Researcher: The target is an MmcQ/YjbR family DNA-binding protein from Sphingomonas.

Target sequence: MSEWLDRVRETALLLPGAAEQGDGDDRAFCVEGKPFARVDGDALSVRTADGWTPVSVEGDVDWRLVEDAIARGWELTAPRDLLEAGGR

Starting minibinder: SIPELLRYLRGWSPEIVESIRRYLEVAARRMSPEQRRELYRRVAVVFRGSAGTPGWAIFKMVREIARDIRQ

Modelled complex:
């Protein structure tokens, strides 16, 4: 298992309501059954307004940008109840 | 402590509160005692001012504080 995958998993699974589907080389991170990030072999993709956008995880990677991309994918995918939960 | 901080979020969705709790526990585990004190101090300020703020926004603020402390 690649070191970058462990960092991606930790990042994704700490987001509210997040769960992992799949195992090995083919994984999706979902909120209420909807994927917001996917791992397909050596590639990470995140949900964006235009669909799925690849995110670089090898080489000289700025992990703050990777984490932000994952969280933004979650934000676009999460149900409104979860987005608005809080001090209302 | 984390339980004391979470009392500011009384009445909030349990799902968001649990997510914040888990995030804080994971983050604090990687910090020195001095860093943990700074984390809790800054997070307490955010929680005290949290009325009317969406829970995801509060989660993001907590995350940014933790990332800033760890650099």
């Amino acid at each position: 298992m690649s070191e970058w995958l462990d960092r991606v998993r930790e990042t994704a699974l700490l987001l509210p309501g997040a769960a992992e589907q799949g195992d090995g080389d083919d994984r999706a991170f979902c909120v209420e059954g909807k994927p917001f990030a996917r791992v397909d072999g050596d590639a990470l993709s995140v949900r964006t307004a235009d669909g799925w956008t690849p995110v670089s995880v090898e080489g000289d990677v700025d992990w703050r940008l990777v984490e932000d991309a994952i969280a933004r994918g979650w934000e676009l995918t999460a149900p409104r109840d979860l987005l608005e939960a809080g001090g209302r | 402590s984390i339980p004391e901080l979470l009392r500011y979020l009384r009445g909030w969705s349990p799902e968001i509160v649990e997510s914040i709790r888990r995030y804080l526990e994971v983050a604090a585990r990687r910090m020195s005692p001095e860093q943990r004190r700074e984390l809790y101090r800054r997070v307490a300020v955010v929680f005290r001012g949290s009325a009317g703020t969406p829970g995801w926004a509060i989660f993001k603020m907590v995350r940014e504080i933790a990332r800033d402390i760890r650099q």

How does the binder sit?

Modeller: All structures and outcomes here are computed, with no measured affinities behind them. Binder W56, on helix 4, nestles among target L15, P16, W74, E75 and L83, while binder K60, R63 and R67 form salt bridges with the target's acidic helix. Binder helix 2 lies along target L14, P16 and L82, and the preceding loop meets target A85 to G87.

Researcher: What about S to P at position 19 and K to Q at position 60?

Modeller: Predicted affinity is lower. The candidate has no reliable pose, but proline may distort helix 2 beside target P16, and neutral glutamine cannot keep the salt bridge to target E75.

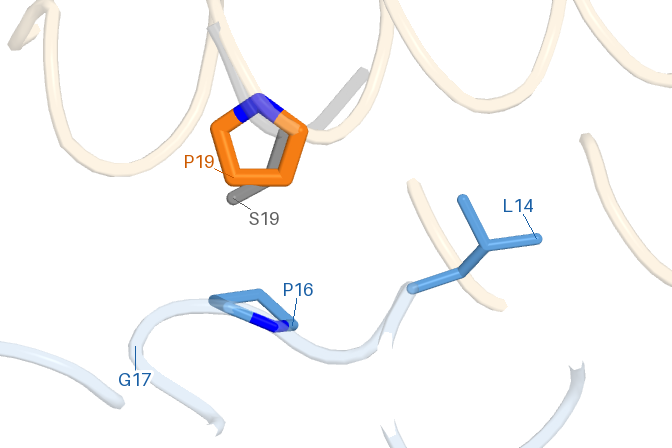
S to P at position 19 near target L14, P16 and G17, with the old side chain gray, the new orange and the target blue. Throughout, dashed lines are the polar contacts of just the one model drawn; the text counts only contacts that most of the models share.

Researcher: G to Y at position 55, with R to V at position 67?

Modeller: Again predicted affinity is lower, and the placement is uncertain. Tyrosine may crowd the spot where glycine's backbone hydrogen-bonds to target A85, and valine lacks the charge to pair with target E67 and D68.

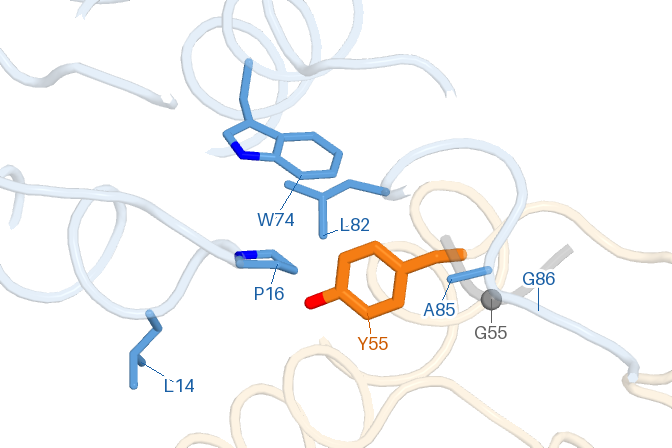
G to Y at position 55 near target P16, W74 and A85.

Researcher: E to Y at position 15 and R to N at position 67?

Modeller: Predicted affinity is much lower, with no trustworthy pose. Glutamate originally rests against target L82, and arginine pairs with target E67 and D68. Removing that positive charge is a plausible cost.

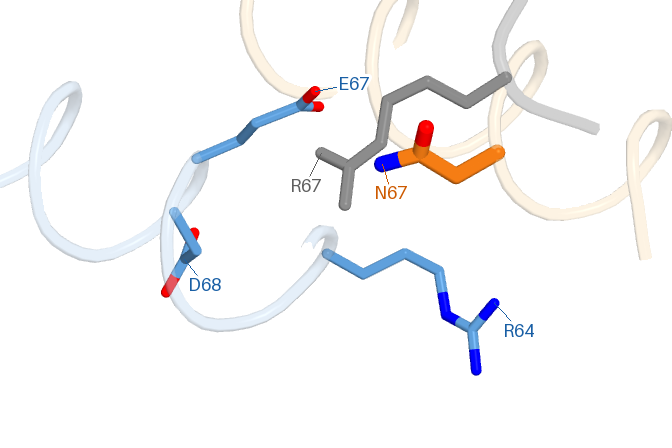
R to N at position 67 near target R64, E67 and D68.

Researcher: R to F at position 30, plus R to G at position 63?

Modeller: This candidate has far lower predicted affinity and cannot be placed reliably. Neither replacement can make the original salt bridges, to target E10 and D68 respectively.

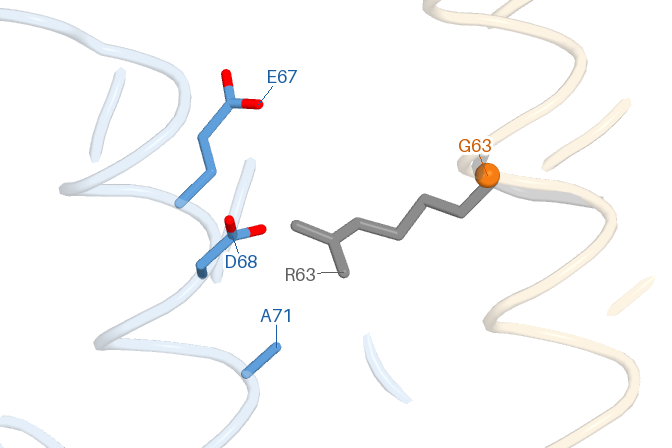
R to G at position 63, overlaid on the earlier pose, near target E67, D68 and A71.

Researcher: S to P at position 13 and A to N at position 57?

Modeller: Predicted affinity is much higher, making this the current lead. Proline touches target A85 as serine does, and position 57 has no lasting contact either way. Elsewhere, binder S19 gains a hydrogen bond to target L14's backbone and binder P54 meets target E84, though some other packing goes. Proline may stiffen the loop, but neither mutation can be credited alone.

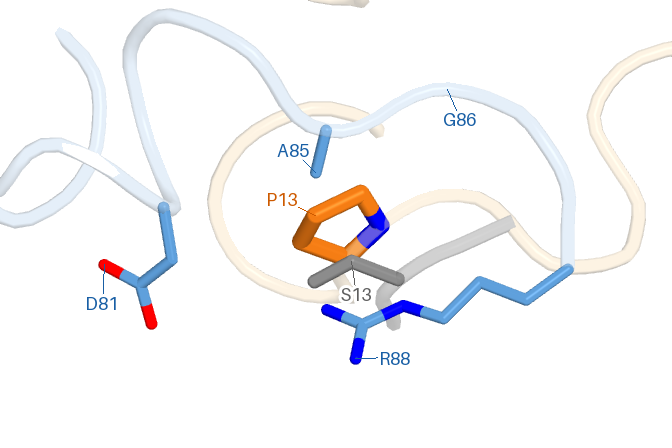
S to P at position 13 near target A85 and G86.

Researcher: W to F at position 12 with Y to T at position 23?

Modeller: Predicted affinity is higher still, so both join the current lead. Phenylalanine covers target G86 and G87 like tryptophan, while threonine, like tyrosine, only grazes target L14. Binder P13 now reaches target L82, and binder E64 pairs with target R64. Smaller side chains may let the binder settle differently.

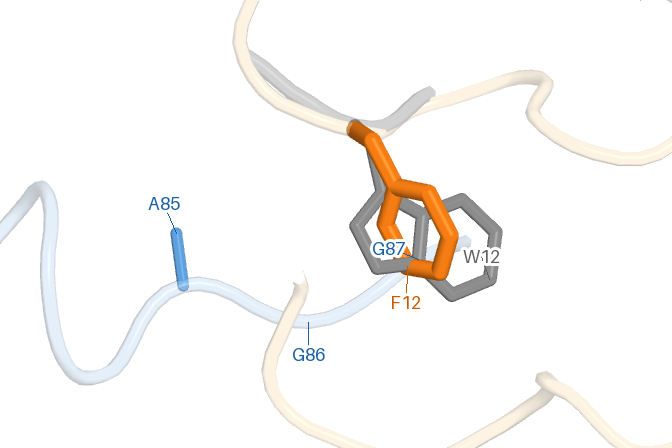
W to F at position 12 near target G86 and G87.

Researcher: F to E at position 12 and S to A at position 19?

Modeller: Predicted affinity is essentially unchanged, and the current lead stays. Glutamate keeps target G86 but loses G87; alanine keeps target P16 but lacks the hydroxyl that bonds to target L14. A new backbone hydrogen bond between binder T53 and target G87 may compensate.

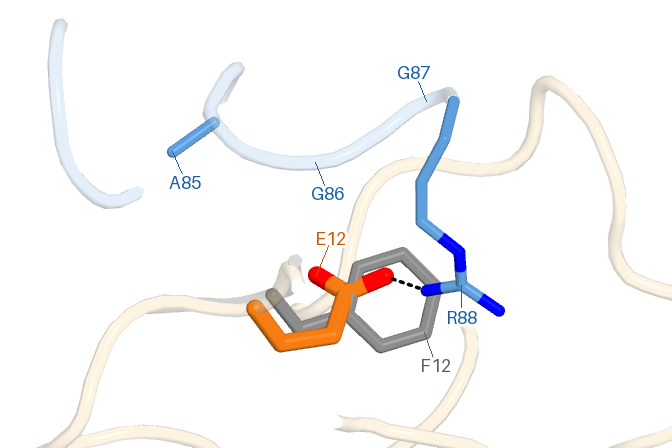
F to E at position 12 near target G86, G87 and R88.

Researcher: R to P at position 30, with F to Y at position 59?

Modeller: The pair lowers predicted affinity. Either ring contacts target L15, but proline loses the salt bridge to target E10 and may disturb its own helix.

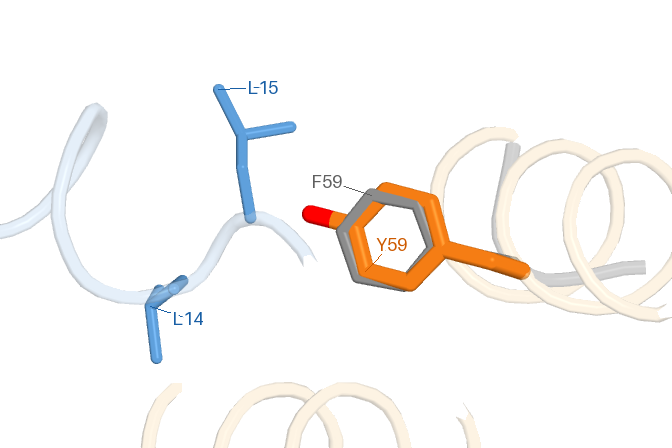
F to Y at position 59 near target L14 and L15.

Researcher: R to Y at position 63 and R to E at position 67?

Modeller: Predicted affinity is far lower. Tyrosine hydrogen-bonds to target E67 but gives up the salt bridge to target D68. Glutamate loses all of arginine's contacts, probably repelled by those same acids.

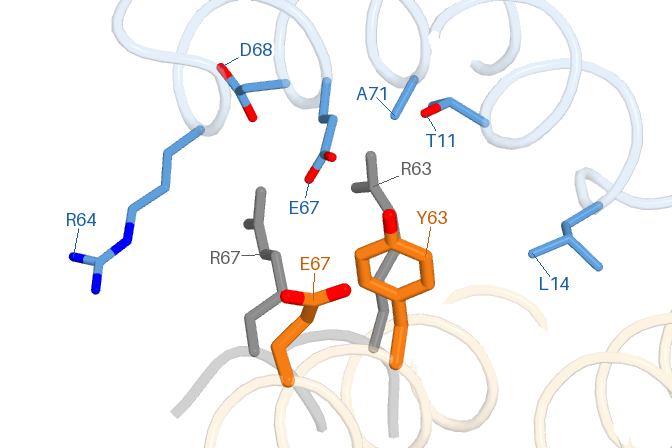
R to Y at position 63 and R to E at position 67 near target R64, E67 and D68.

Researcher: K to H at position 60, plus R to Y at position 67?

Modeller: That gives much lower predicted affinity. Histidine, shorter and mostly neutral, loses target E75. Tyrosine still leans on target R64 but cannot form salt bridges with target E67 and D68, suggesting that bulk cannot replace charge here.

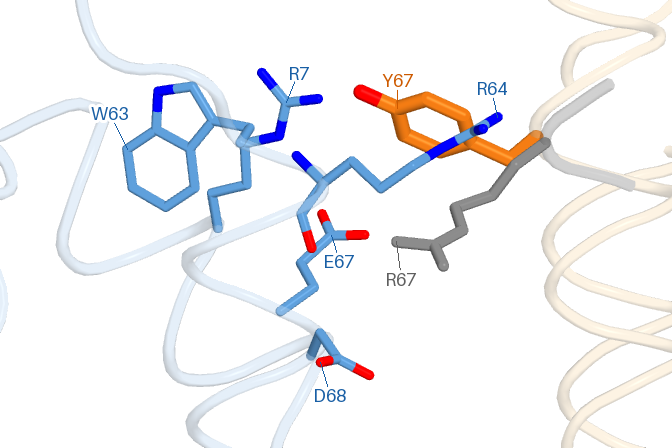
R to Y at position 67 near target R64, E67 and D68.

Researcher: R to V at position 22 and T to S at position 53?

Modeller: Predicted affinity comes out far lower. Valine keeps target L14 but loses arginine's hydrogen bond to target L13's backbone. Position 53 only brushes target A85 to G87 either way. These local changes hardly explain so large a drop.

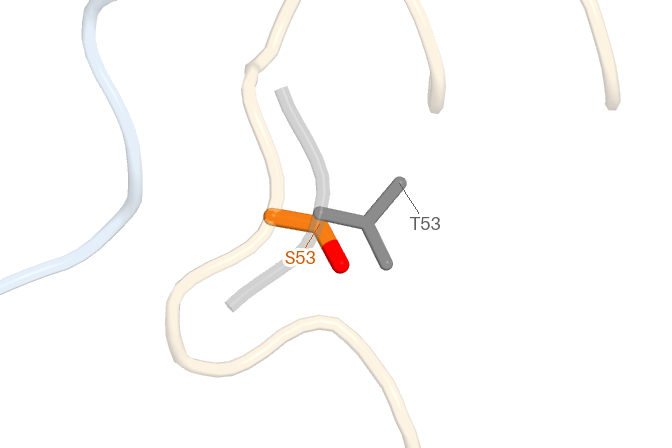
T to S at position 53, with no target residue close enough to draw.

Researcher: F to H at position 12 with I to W at position 16?

Modeller: Predicted affinity is much lower. Histidine loses target G87. Tryptophan keeps target P16 and L82, adding target W74 and a hydrogen bond to target L82's backbone. However, binder W56 loses target P16 and A71, so the new ring may displace it.

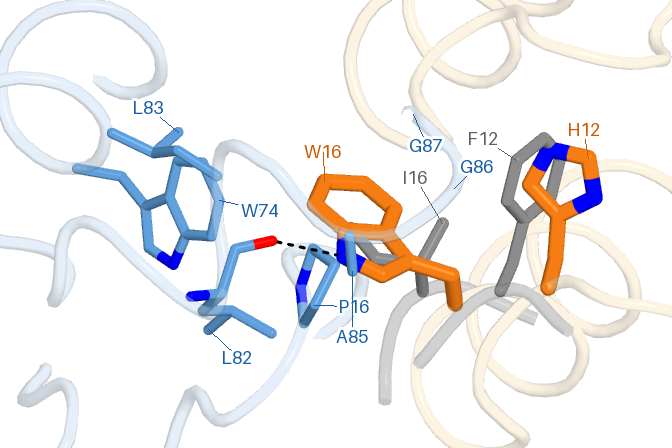
F to H at position 12 and I to W at position 16 near target P16, W74 and G86.

Researcher: V to L at position 26 and R to K at position 30?

Modeller: Lower predicted affinity follows. Leucine sits more fully against target E10 and L14, and lysine preserves the salt bridge to target E10, so these contacts offer no explanation. Farther away, binder D68 loses its pairing with target R64.

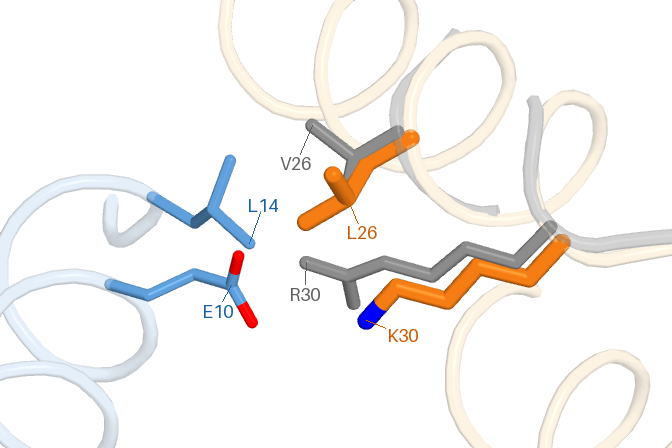
V to L at position 26 and R to K at position 30 near target E10 and L14.

Researcher: S to I at position 19, with E to D at position 64?

Modeller: Predicted affinity is far lower, and no dependable pose emerges. Isoleucine cannot make serine's hydrogen bond to target L14 and may crowd target P16, while the shorter aspartate might miss target R64.

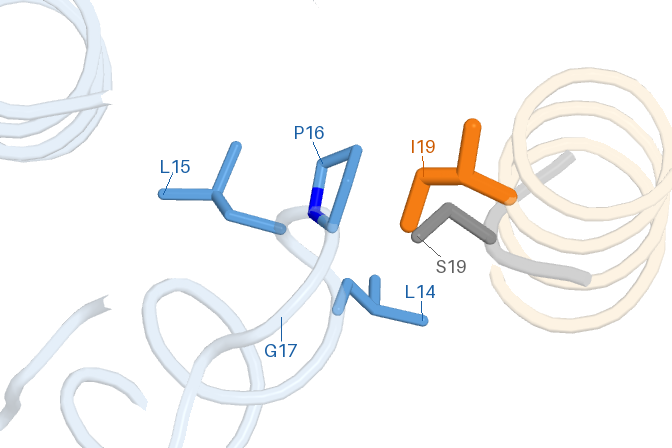
S to I at position 19 near target L14 to G17.

Researcher: F to W at position 12 and I to H at position 16?

Modeller: This candidate's predicted affinity is much lower. The restored tryptophan still covers target G86 and G87. Histidine keeps target P16 and L82 and adds a hydrogen bond to the latter's backbone, but its polar ring may fit this hydrophobic patch poorly.

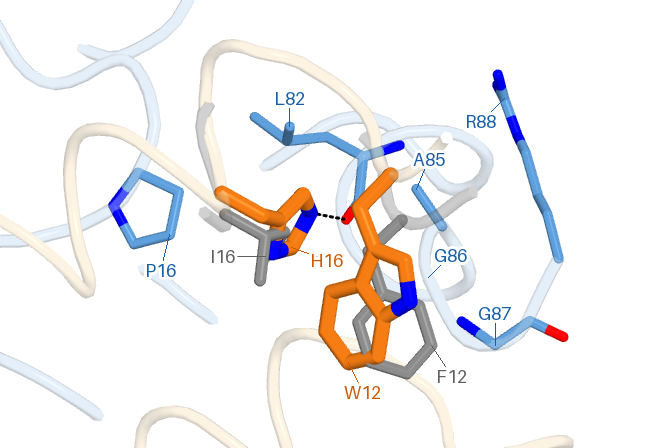
F to W at position 12 and I to H at position 16 near target P16, L82 and G86.

Researcher: P to N at position 54, plus W to L at position 56?

Modeller: Together they give far lower predicted affinity. Asparagine keeps target E84 and adds a hydrogen bond to target L83's backbone. Leucine retains only target W74 and L83, losing tryptophan's broad packing and its hydrogen bond to target E75, probably the main cost.

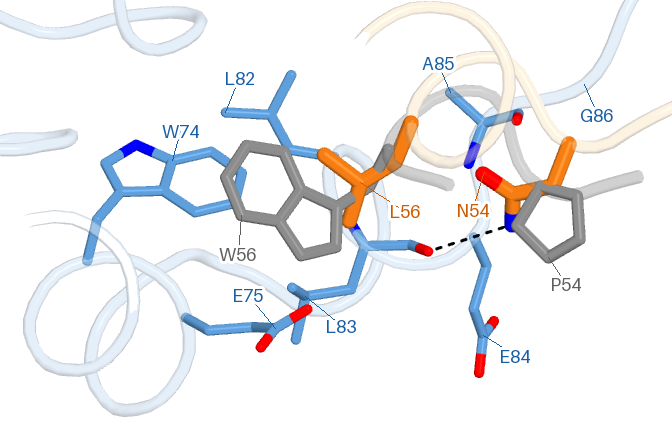
P to N at position 54 and W to L at position 56 near target W74, E75, L83 and E84.

Researcher: R to G at position 63 and D to P at position 68?

Modeller: Predicted affinity is much lower. Both positions lose their salt bridges, to target D68 and R64 respectively, and glycine and proline may also destabilize helix 4.

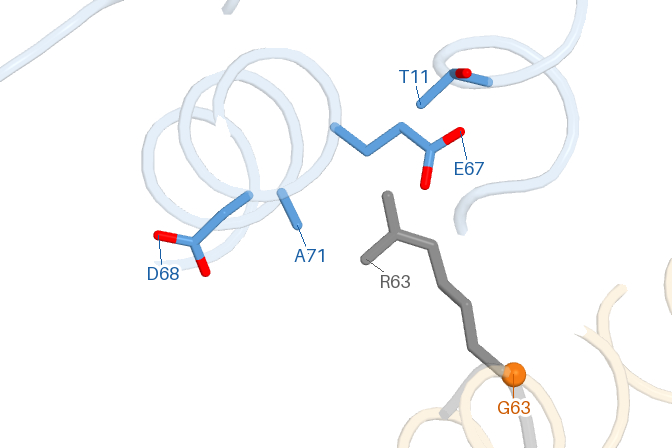
R to G at position 63 near target E67, D68 and A71.

Researcher: Which design is best overall?

Modeller: The current lead, carrying binder F12, P13, T23 and N57, with much higher predicted affinity than the start.

Its sequence: SIPELLRYLRGFPPEIVESIRRTLEVAARRMSPEQRRELYRRVAVVFRGSAGTPGWNIFKMVREIARDIRQ

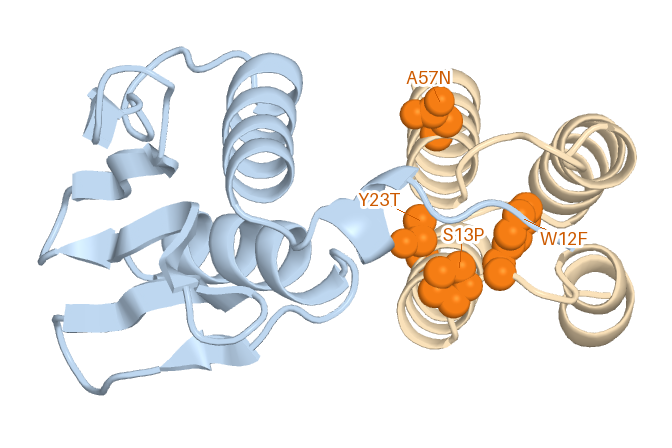
The final complex, target pale blue and binder pale orange, with mutated side chains as orange spheres.

Researcher: What does this target want from a binder?

Modeller: The mutations come in pairs, so individual roles are inferred. The predictions favor tryptophan at binder position 56, spanning the patch around target P16 and W74, beside glycine at 55. They also favor long, positive side chains: binder K60, R63 and R67 against target E75, D68 and E67, and binder R30 against target E10. Binder E64 and D68 supply negative charge opposite target R64.

On the binder's loop and helix 2, they favor F12 and P13 against the target's tail, compact hydrophobic I16, a small residue at 19, and R22 reaching the target's backbone. They disfavor removing or reversing the positive charges, shrinking binder W56, putting rings at position 16, and introducing proline into the contacting helices.